# Mutating an antibody Fv against OmpA

The target is the cell envelope biogenesis protein OmpA, from Enterobacterales.

Target sequence: MARFSREQIEAQIRDQLVRDGFSADVARSAAMRGAEHYTSRPNASIASSLAIAKTYAKPLKRVRDKPDRPHVPGRRKGAYR

Starting Fv, with heavy and light chains each numbered sequentially: VH: QVQLQESGPGLVKPSETLSLTCTVSGFINSSSELHWVRQAPGKGLEWLGVIFISGVAHYNTPFTSRLTISVDTSKNQFSLKLSSVTAADTAVYYCARFLYFNSAHWGQGTLVTVSS VL: EIVLTQSPDFQSVTPKEKVTITCRASQSVGDDLHWYQQKPDQSPKLLIKHAKTLLSGIPSRFSGSGSGTDFTLTINSLEAEDAATYYCQQDLRAPLTFGQGTKLEIK

Co-folded model of the target and the binder:
């Protein structure tokens, strides 16, 4: 099984979470959890480490909006992706 | 080494707002998870919520209508406000900083009593 | 929300005996289950992270086992200073949750 450094795994997970729409600090915190999962468990994979990070991050994605940014209501057209 | 200290009034009247501040020695970095946990006398630990330096917060479900957590990075502080308190909110309140679990740090706790 | 249920709620134990405390999660937490010790008038102290890993400075008589939904904290030879309340805690996902606690007393 290929072994990446903690820094490599953390950066990969963080960047993926930012692409998925998480704020930068949520992504960093979740990526550290994923990286710890990877480095502390010899059988951990990149996939399982990313899954741990996503499980933590998902409830935090839009936990509470503050009025320091404009809020734009979403629209639904009935299509699913 | 990181240390946390809670401060605020120890006595709050019913219906008023409980307000606490946690001061973190050192700096609050972008990886910090800043948590509030409370413990009613003789009872277990109850997670209240978390905030990140961006201001992103998540509150435990029973508290979503009454709880606000805020952060002031210029002062290395984060704060809790719990509105409309009752005797059920009497507890020791802990602040905690989790930089992932290899650096979980807890304040010493402060007792807040809600009483007339 | 992931509910953690500990057993027993209370146990009175003779020194040198083996103590077992269990924690059951309402849904799988993998190994993201942690154990805290809390002595009277003190903050919680992390003993075991990720179900099985002892933190530095924690006596080797403490051990943890389990994964998924069923977890166990074991004290292999109880010492008097182990009288405390023990909590399991999960951080797989927010909201973070604790078990209701297990209080150990010395007979």

Every structure and every effect on binding described here is a computational prediction, not a measurement.

1. What do heavy H58L and light A94S do to the starting design? Together they are predicted to impair binding. Heavy H58, in CDR-H2, hydrogen bonds to the backbone of target P59 and rests against L60, while light A94, in CDR-L3, only grazes target P59. Leucine cannot make that hydrogen bond, but the variant has no reliable pose, and neither mutation can be singled out.

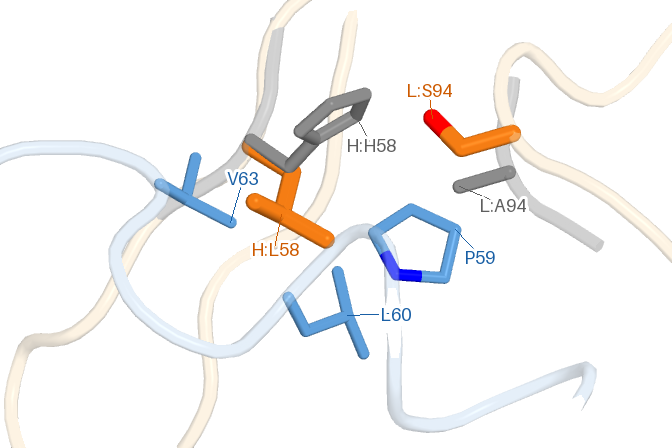
Heavy H58L and light A94S are overlaid on the earlier pose near target P59, L60 and V63, with old side chains gray, new ones orange and target residues blue. Here and below, any dashes link polar atoms that lie close in one sampled model; a bond that most other predictions lack is treated as absent in the text.

2. How does light L92F fare on its own? It ranks worse than the start, which remains the running best. This CDR-L3 leucine lies against target T55. A larger, stiffer ring may be hard to fit in this version of the interface, though the new complex is too uncertain to show a clash.

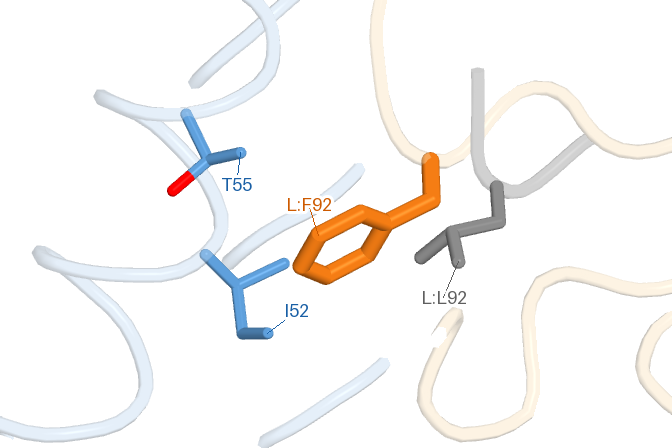
Light L92F is shown with target I52 and T55.

3. What about heavy E33H with heavy L99Y? The pair is predicted to be deleterious. Heavy E33, in CDR-H1, forms a salt bridge with target R33 and hydrogen bonds to S29 and Y56, whereas heavy L99, in CDR-H3, has no stable contact. Losing the negative charge beside an arginine is a plausible cause, but the variant cannot be placed with confidence, and the tyrosine may contribute.

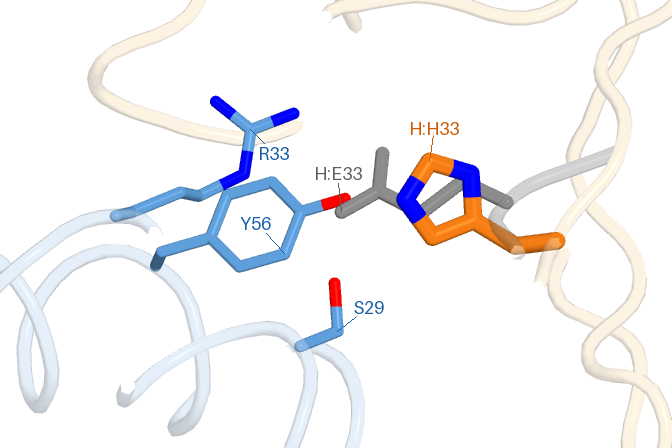
Heavy E33H is overlaid on the earlier pose beside target S29, R33 and Y56.

4. What happens when heavy F52Y, light D31S and light L92F are combined? The design ranks worse. Heavy F52, in CDR-H2, sits against target D25, V26, S29 and L60, and light D31, in CDR-L1, makes a salt bridge with target R41 that serine cannot keep. No dependable pose emerges. Since light L92F is already unfavorable alone, the result says little about the other two mutations.

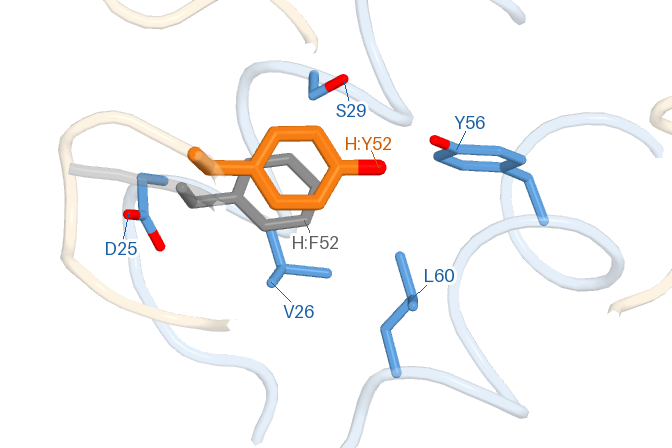
Heavy F52Y is laid onto the earlier pose among target D25, V26, S29, Y56 and L60.

5. What does heavy E33F do by itself? It is computed to be unfavorable. Phenylalanine has neither the charge to pair with target R33 nor the oxygens to accept hydrogen bonds from S29 and Y56. Its placement is unresolved, but this isolated mutation suggests that the polar site suits a carboxylate better than a hydrophobic ring.

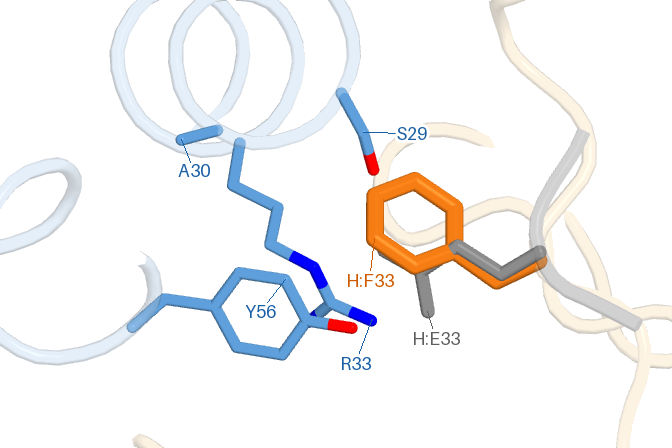
Heavy E33F is overlaid on the earlier pose with target S29, A30, R33 and Y56.

6. How do heavy F52S and heavy Y100H compare with the start? They are predicted to impair binding. Serine removes the ring that covers the patch around target V26 and L60. In CDR-H3, histidine puts a smaller, more polar ring where heavy Y100 leans on target M32 and R33. Lost packing at either site could be responsible, although there is no trustworthy structure to check.

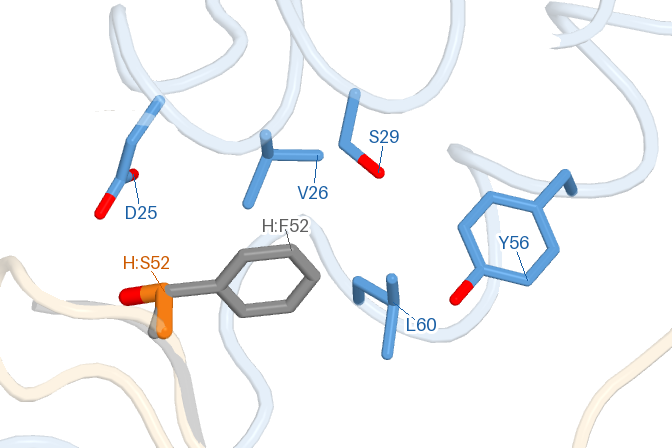
Heavy F52S is laid onto the earlier pose near target D25, V26, S29, Y56 and L60.

7. What is the effect of light L96F? It ranks far better and becomes the running best. The CDR-L3 leucine has no lasting contact with the target, but phenylalanine reaches target Y56, probably filling space beside that aromatic ring. Elsewhere, heavy F101 gains contact with target R6, and heavy F52 loses its packing against target S29.

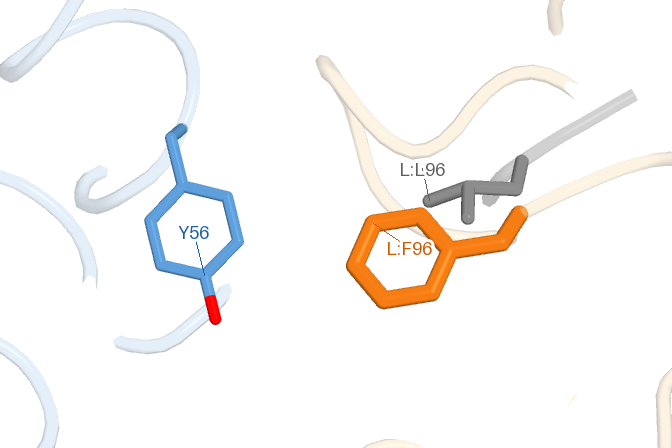
Light L96F is shown beside target Y56.

8. With light F96 in place, what comes of heavy E33R, light D91E and light R93G? The combination is predicted to be strongly deleterious. Heavy E33 and light D91, in CDR-L3, both form salt bridges with target R33, while light R93 lies against target T55. An arginine at heavy 33 would likely repel target R33, and glycine removes the side chain at light 93. With no credible pose, their shares of the loss are unknown.

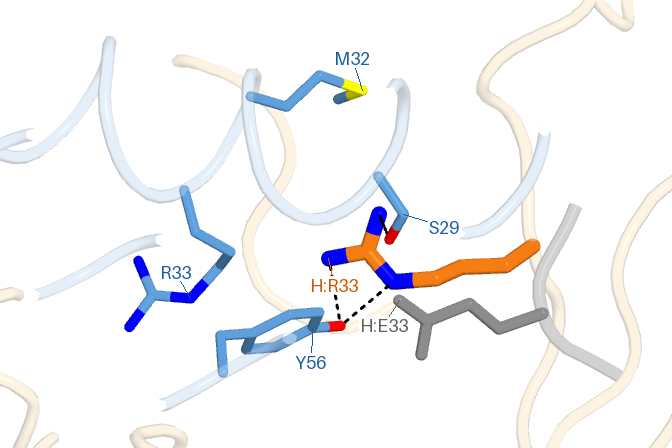
Heavy E33R is shown with target S29, M32, R33 and Y56.

9. Does heavy H58N change anything? It is predicted to be neutral and is not carried forward. Asparagine keeps the hydrogen bond to the backbone of target P59 and the contact with L60, giving up only the packing against P59. Its amide appears to be an adequate stand-in for the histidine ring.

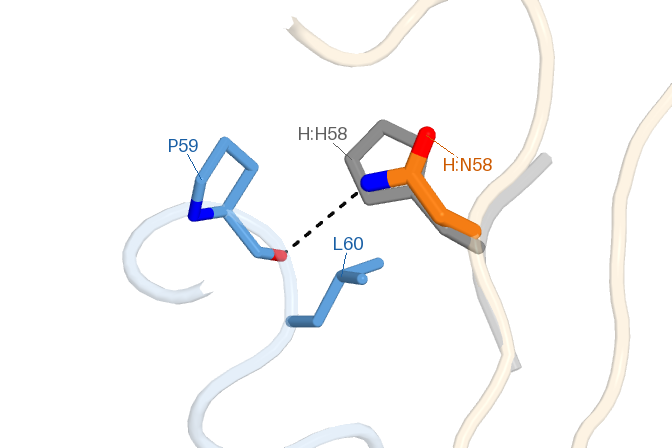
Heavy H58N is shown next to target P59 and L60.

10. How does light D91S compare with the running best? It ranks about the same, so aspartate stays. Serine loses the salt bridge to target R33 but preserves the backbone hydrogen bond to it. This charge seems dispensable, perhaps because heavy E33 already offers the arginine an acidic partner.

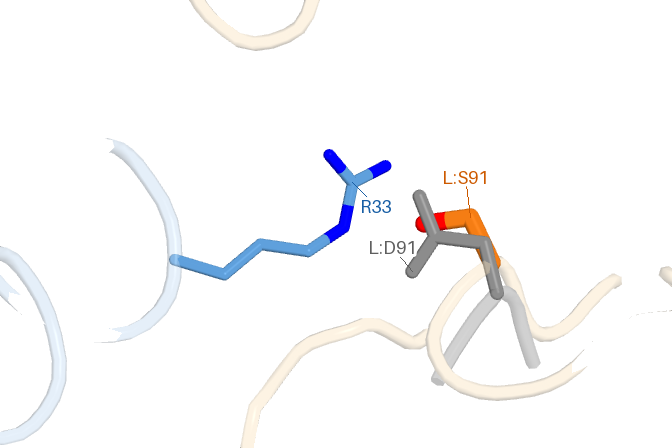
Light D91S is shown with target R33.

11. What follows from heavy F101P, light R93K and light A94L? They are predicted to improve binding, and all three enter the running best. Light L94 settles against target Y56 and L60, where alanine only brushed P59 and L60. Light K93 keeps the contact with target T55. In CDR-H3, heavy P101 gives up packing on target R6 and M32 and merely skims R6 and E36. Meanwhile, heavy F52 gains contact with target S29 and Y56, and heavy S54 hydrogen bonds to target S23. Heavy V56 loses target R62, and heavy H58 loses its hydrogen bond to target P59 and its packing on L60. The leucine's added hydrophobic surface is an attractive explanation, but no design isolates it.

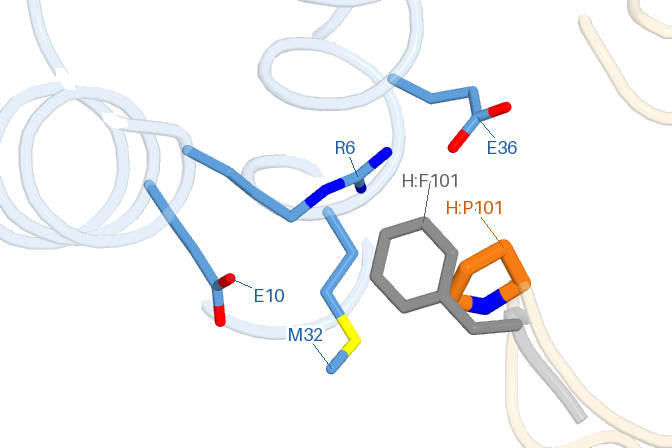
Heavy F101P is shown with target R6, E10, M32 and E36.

12. Where does heavy F52Y with heavy P101Q rank? It ranks far worse than the running best. Heavy F52 is now surrounded by target D25, V26, S29, Y56 and L60, while heavy P101 hardly meets the target. Tyrosine adds a hydroxyl, and glutamine removes proline's constraint on the CDR-H3 backbone. The variant's binding mode is uncertain, and the contacts do not explain so large a drop.

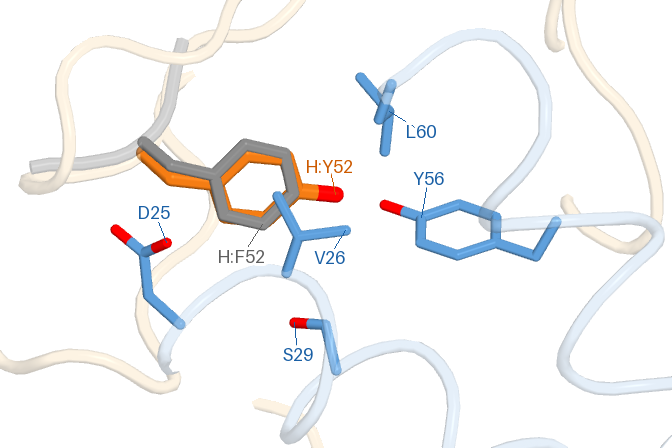
Heavy F52Y is overlaid on the earlier pose among target D25, V26, S29, Y56 and L60.

13. What do heavy S30G, heavy E33R and light G30R do together? They are computed to be highly unfavorable. Glycine removes the CDR-H1 hydroxyl that hydrogen bonds to target R28. Heavy E33R reverses the charge facing target R33, and light G30R, in CDR-L1, adds a positive charge near target R41. Repulsion from this arginine-rich surface is a reasonable inference, though no well-defined complex supports it.

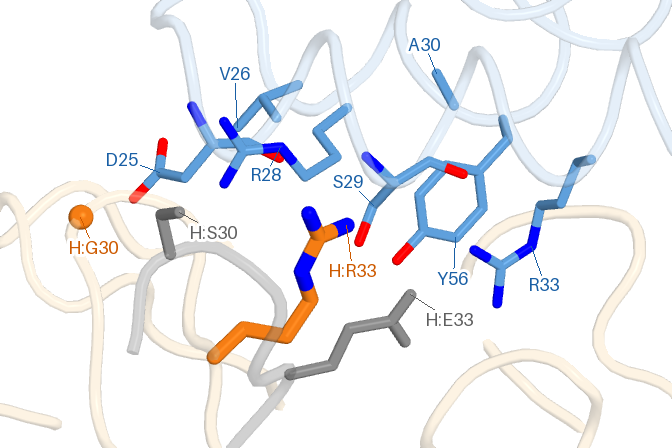
Heavy E33R and S30G are laid onto the earlier pose with target D25, V26, R28, S29, A30, R33 and Y56.

14. How does heavy F52Y fare alongside light D32F? This pair is predicted to be beneficial and is carried forward. Heavy Y52 still packs against target D25, V26, S29 and L60, and it now hydrogen bonds to S29 and Y56, while heavy E33 loses its own bond to target Y56. Light D32, in CDR-L1, pairs with target R41 in the starting design but has no persistent contact by this stage. Phenylalanine there lies against target R33, E36 and I52, presumably using the nonpolar stems of the charged side chains. The credit cannot be divided, and heavy F52Y also appears in designs 4 and 12, so the tyrosine may not help by itself.

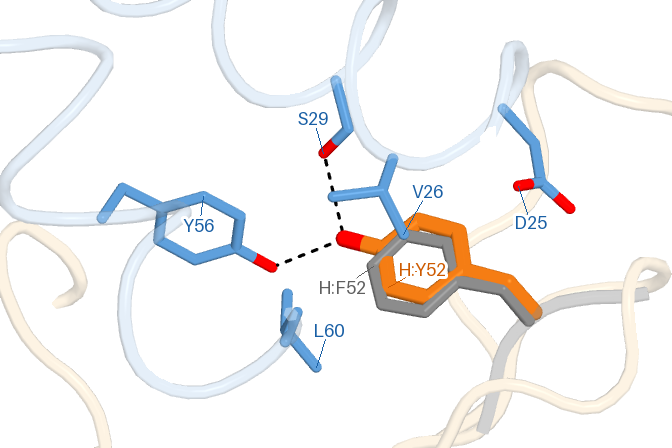
Heavy F52Y is shown among target D25, V26, S29, Y56 and L60.

15. What is the result of adding heavy S31Q and light L92F? The pair is predicted to be neutral, leaving the running best unchanged. At heavy 31, in CDR-H1, both serine and glutamine only graze target R28. Light F92 keeps leucine's contact with target I52 and adds T55, while heavy Y100 loses target E36. The penalty from design 2 is not evident, so it may depend on the surrounding residues.

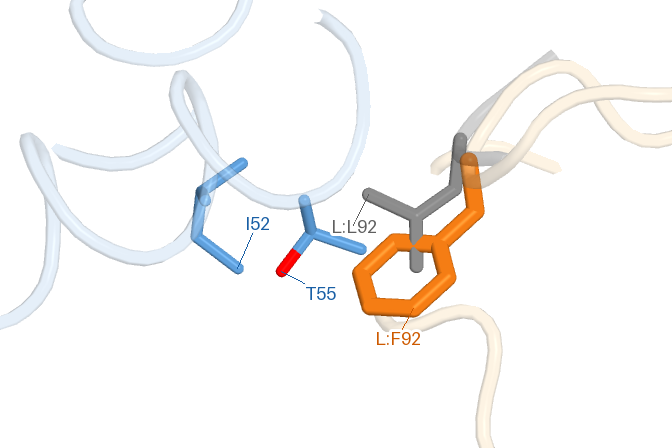
Light L92F is shown beside target I52 and T55.

16. What happens with heavy E33D? It ranks worse, and glutamate is retained. Aspartate has the same charge but is one methylene shorter, and it holds neither the salt bridge to target R33 nor the hydrogen bond to S29. Heavy S54 also loses its bond to target S23. The position appears to need reach as well as charge.

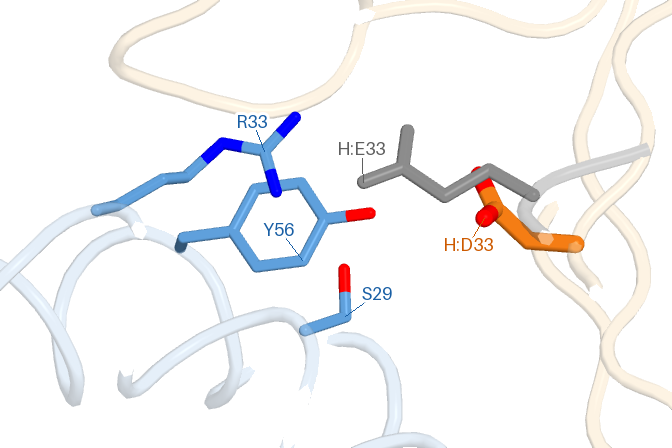
Heavy E33D is shown with target S29, R33 and Y56.

17. And what does light D91E do alone? It is computed to make little difference and is not kept. Glutamate maintains the salt bridge to target R33 and trades the backbone hydrogen bond for packing. Light F32, L92 and L94 lose contact with target E36, I52 and P59, respectively, yet the ranking holds, which suggests some tolerance in this region.

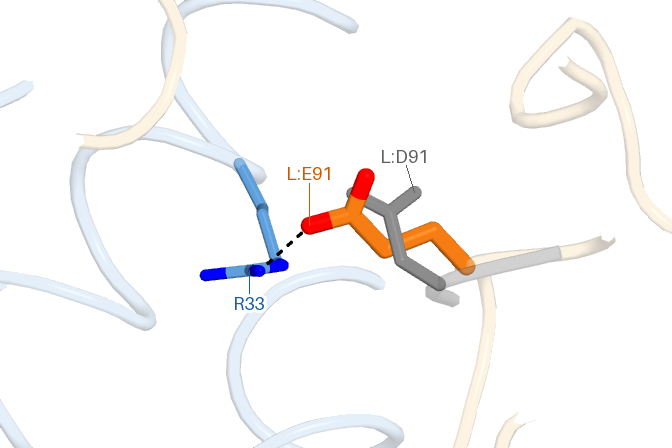
Light D91E is shown beside target R33.

18. How do heavy Y100F and light L92F perform as a pair? They rank about level with the running best, which stays as it is. Heavy F100 covers target M32, R33 and E36 just as tyrosine does, suggesting that the ring matters more than the hydroxyl. Light F92 again adds contact with target T55, with no predicted gain for the design.

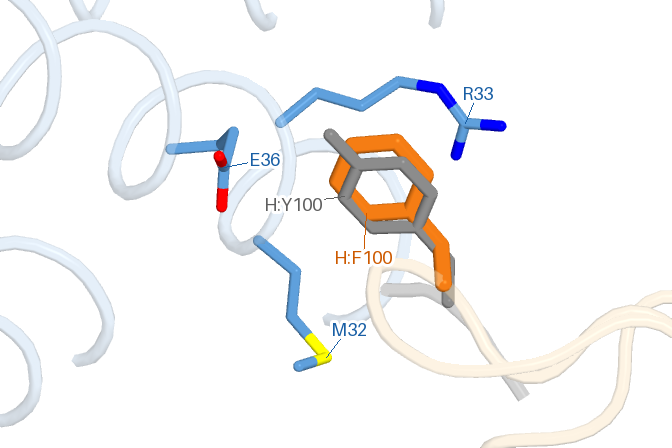
Heavy Y100F is shown with target M32, R33 and E36.

The best design overall is design 14, which carries heavy F52Y and F101P with light D32F, R93K, A94L and L96F. It ranks far better than the start, and its interface is predicted with confidence.

Final sequence: VH: QVQLQESGPGLVKPSETLSLTCTVSGFINSSSELHWVRQAPGKGLEWLGVIYISGVAHYNTPFTSRLTISVDTSKNQFSLKLSSVTAADTAVYYCARFLYPNSAHWGQGTLVTVSS VL: EIVLTQSPDFQSVTPKEKVTITCRASQSVGDFLHWYQQKPDQSPKLLIKHAKTLLSGIPSRFSGSGSGTDFTLTINSLEAEDAATYYCQQDLKLPFTFGQGTKLEIK

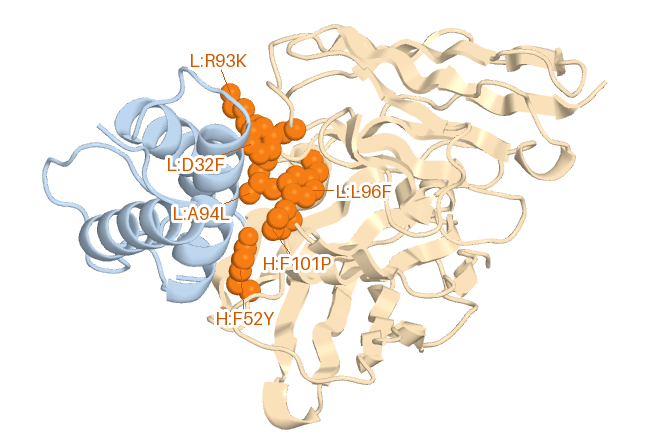
The whole final complex is shown with the target in pale blue, the binder in pale orange and the side chains that differ from the start as orange spheres.

What does this target want from a binder? The predictions favor hydrophobic cover for the helical patch around target Y56 and L60. Phenylalanine at light 96 has the clearest support, since it brings a large predicted gain alone. Leucine at light 94 extends that cover, tyrosine at heavy 52 combines packing with hydrogen bonds to target S29 and Y56, and phenylalanine at light 32 covers target R33, E36 and I52. These three, like heavy P101 and light K93, are supported only as parts of combinations.

At the polar center, the predictions favor glutamate at heavy 33, long enough to reach target R33 and S29. Around it, the best design has an aromatic ring at heavy 100 against target M32, R33 and E36. Heavy S30 hydrogen bonds to target R28, heavy S54 to target S23 and D25, and light D31 pairs with target R41, though none of these positions is tested alone. There is room for asparagine at heavy 58 and for serine or glutamate at light 91, at least in the designs where they are tried.

The predictions argue against shortening heavy E33 or replacing it with a ring, and both designs that put arginine there rank far worse. Shrinking the aromatics at heavy 52 and 100 together is also unfavorable. Extra bulk is not always rewarded either: phenylalanine at light 92 can touch more of the target, yet no design carrying it is predicted to improve binding.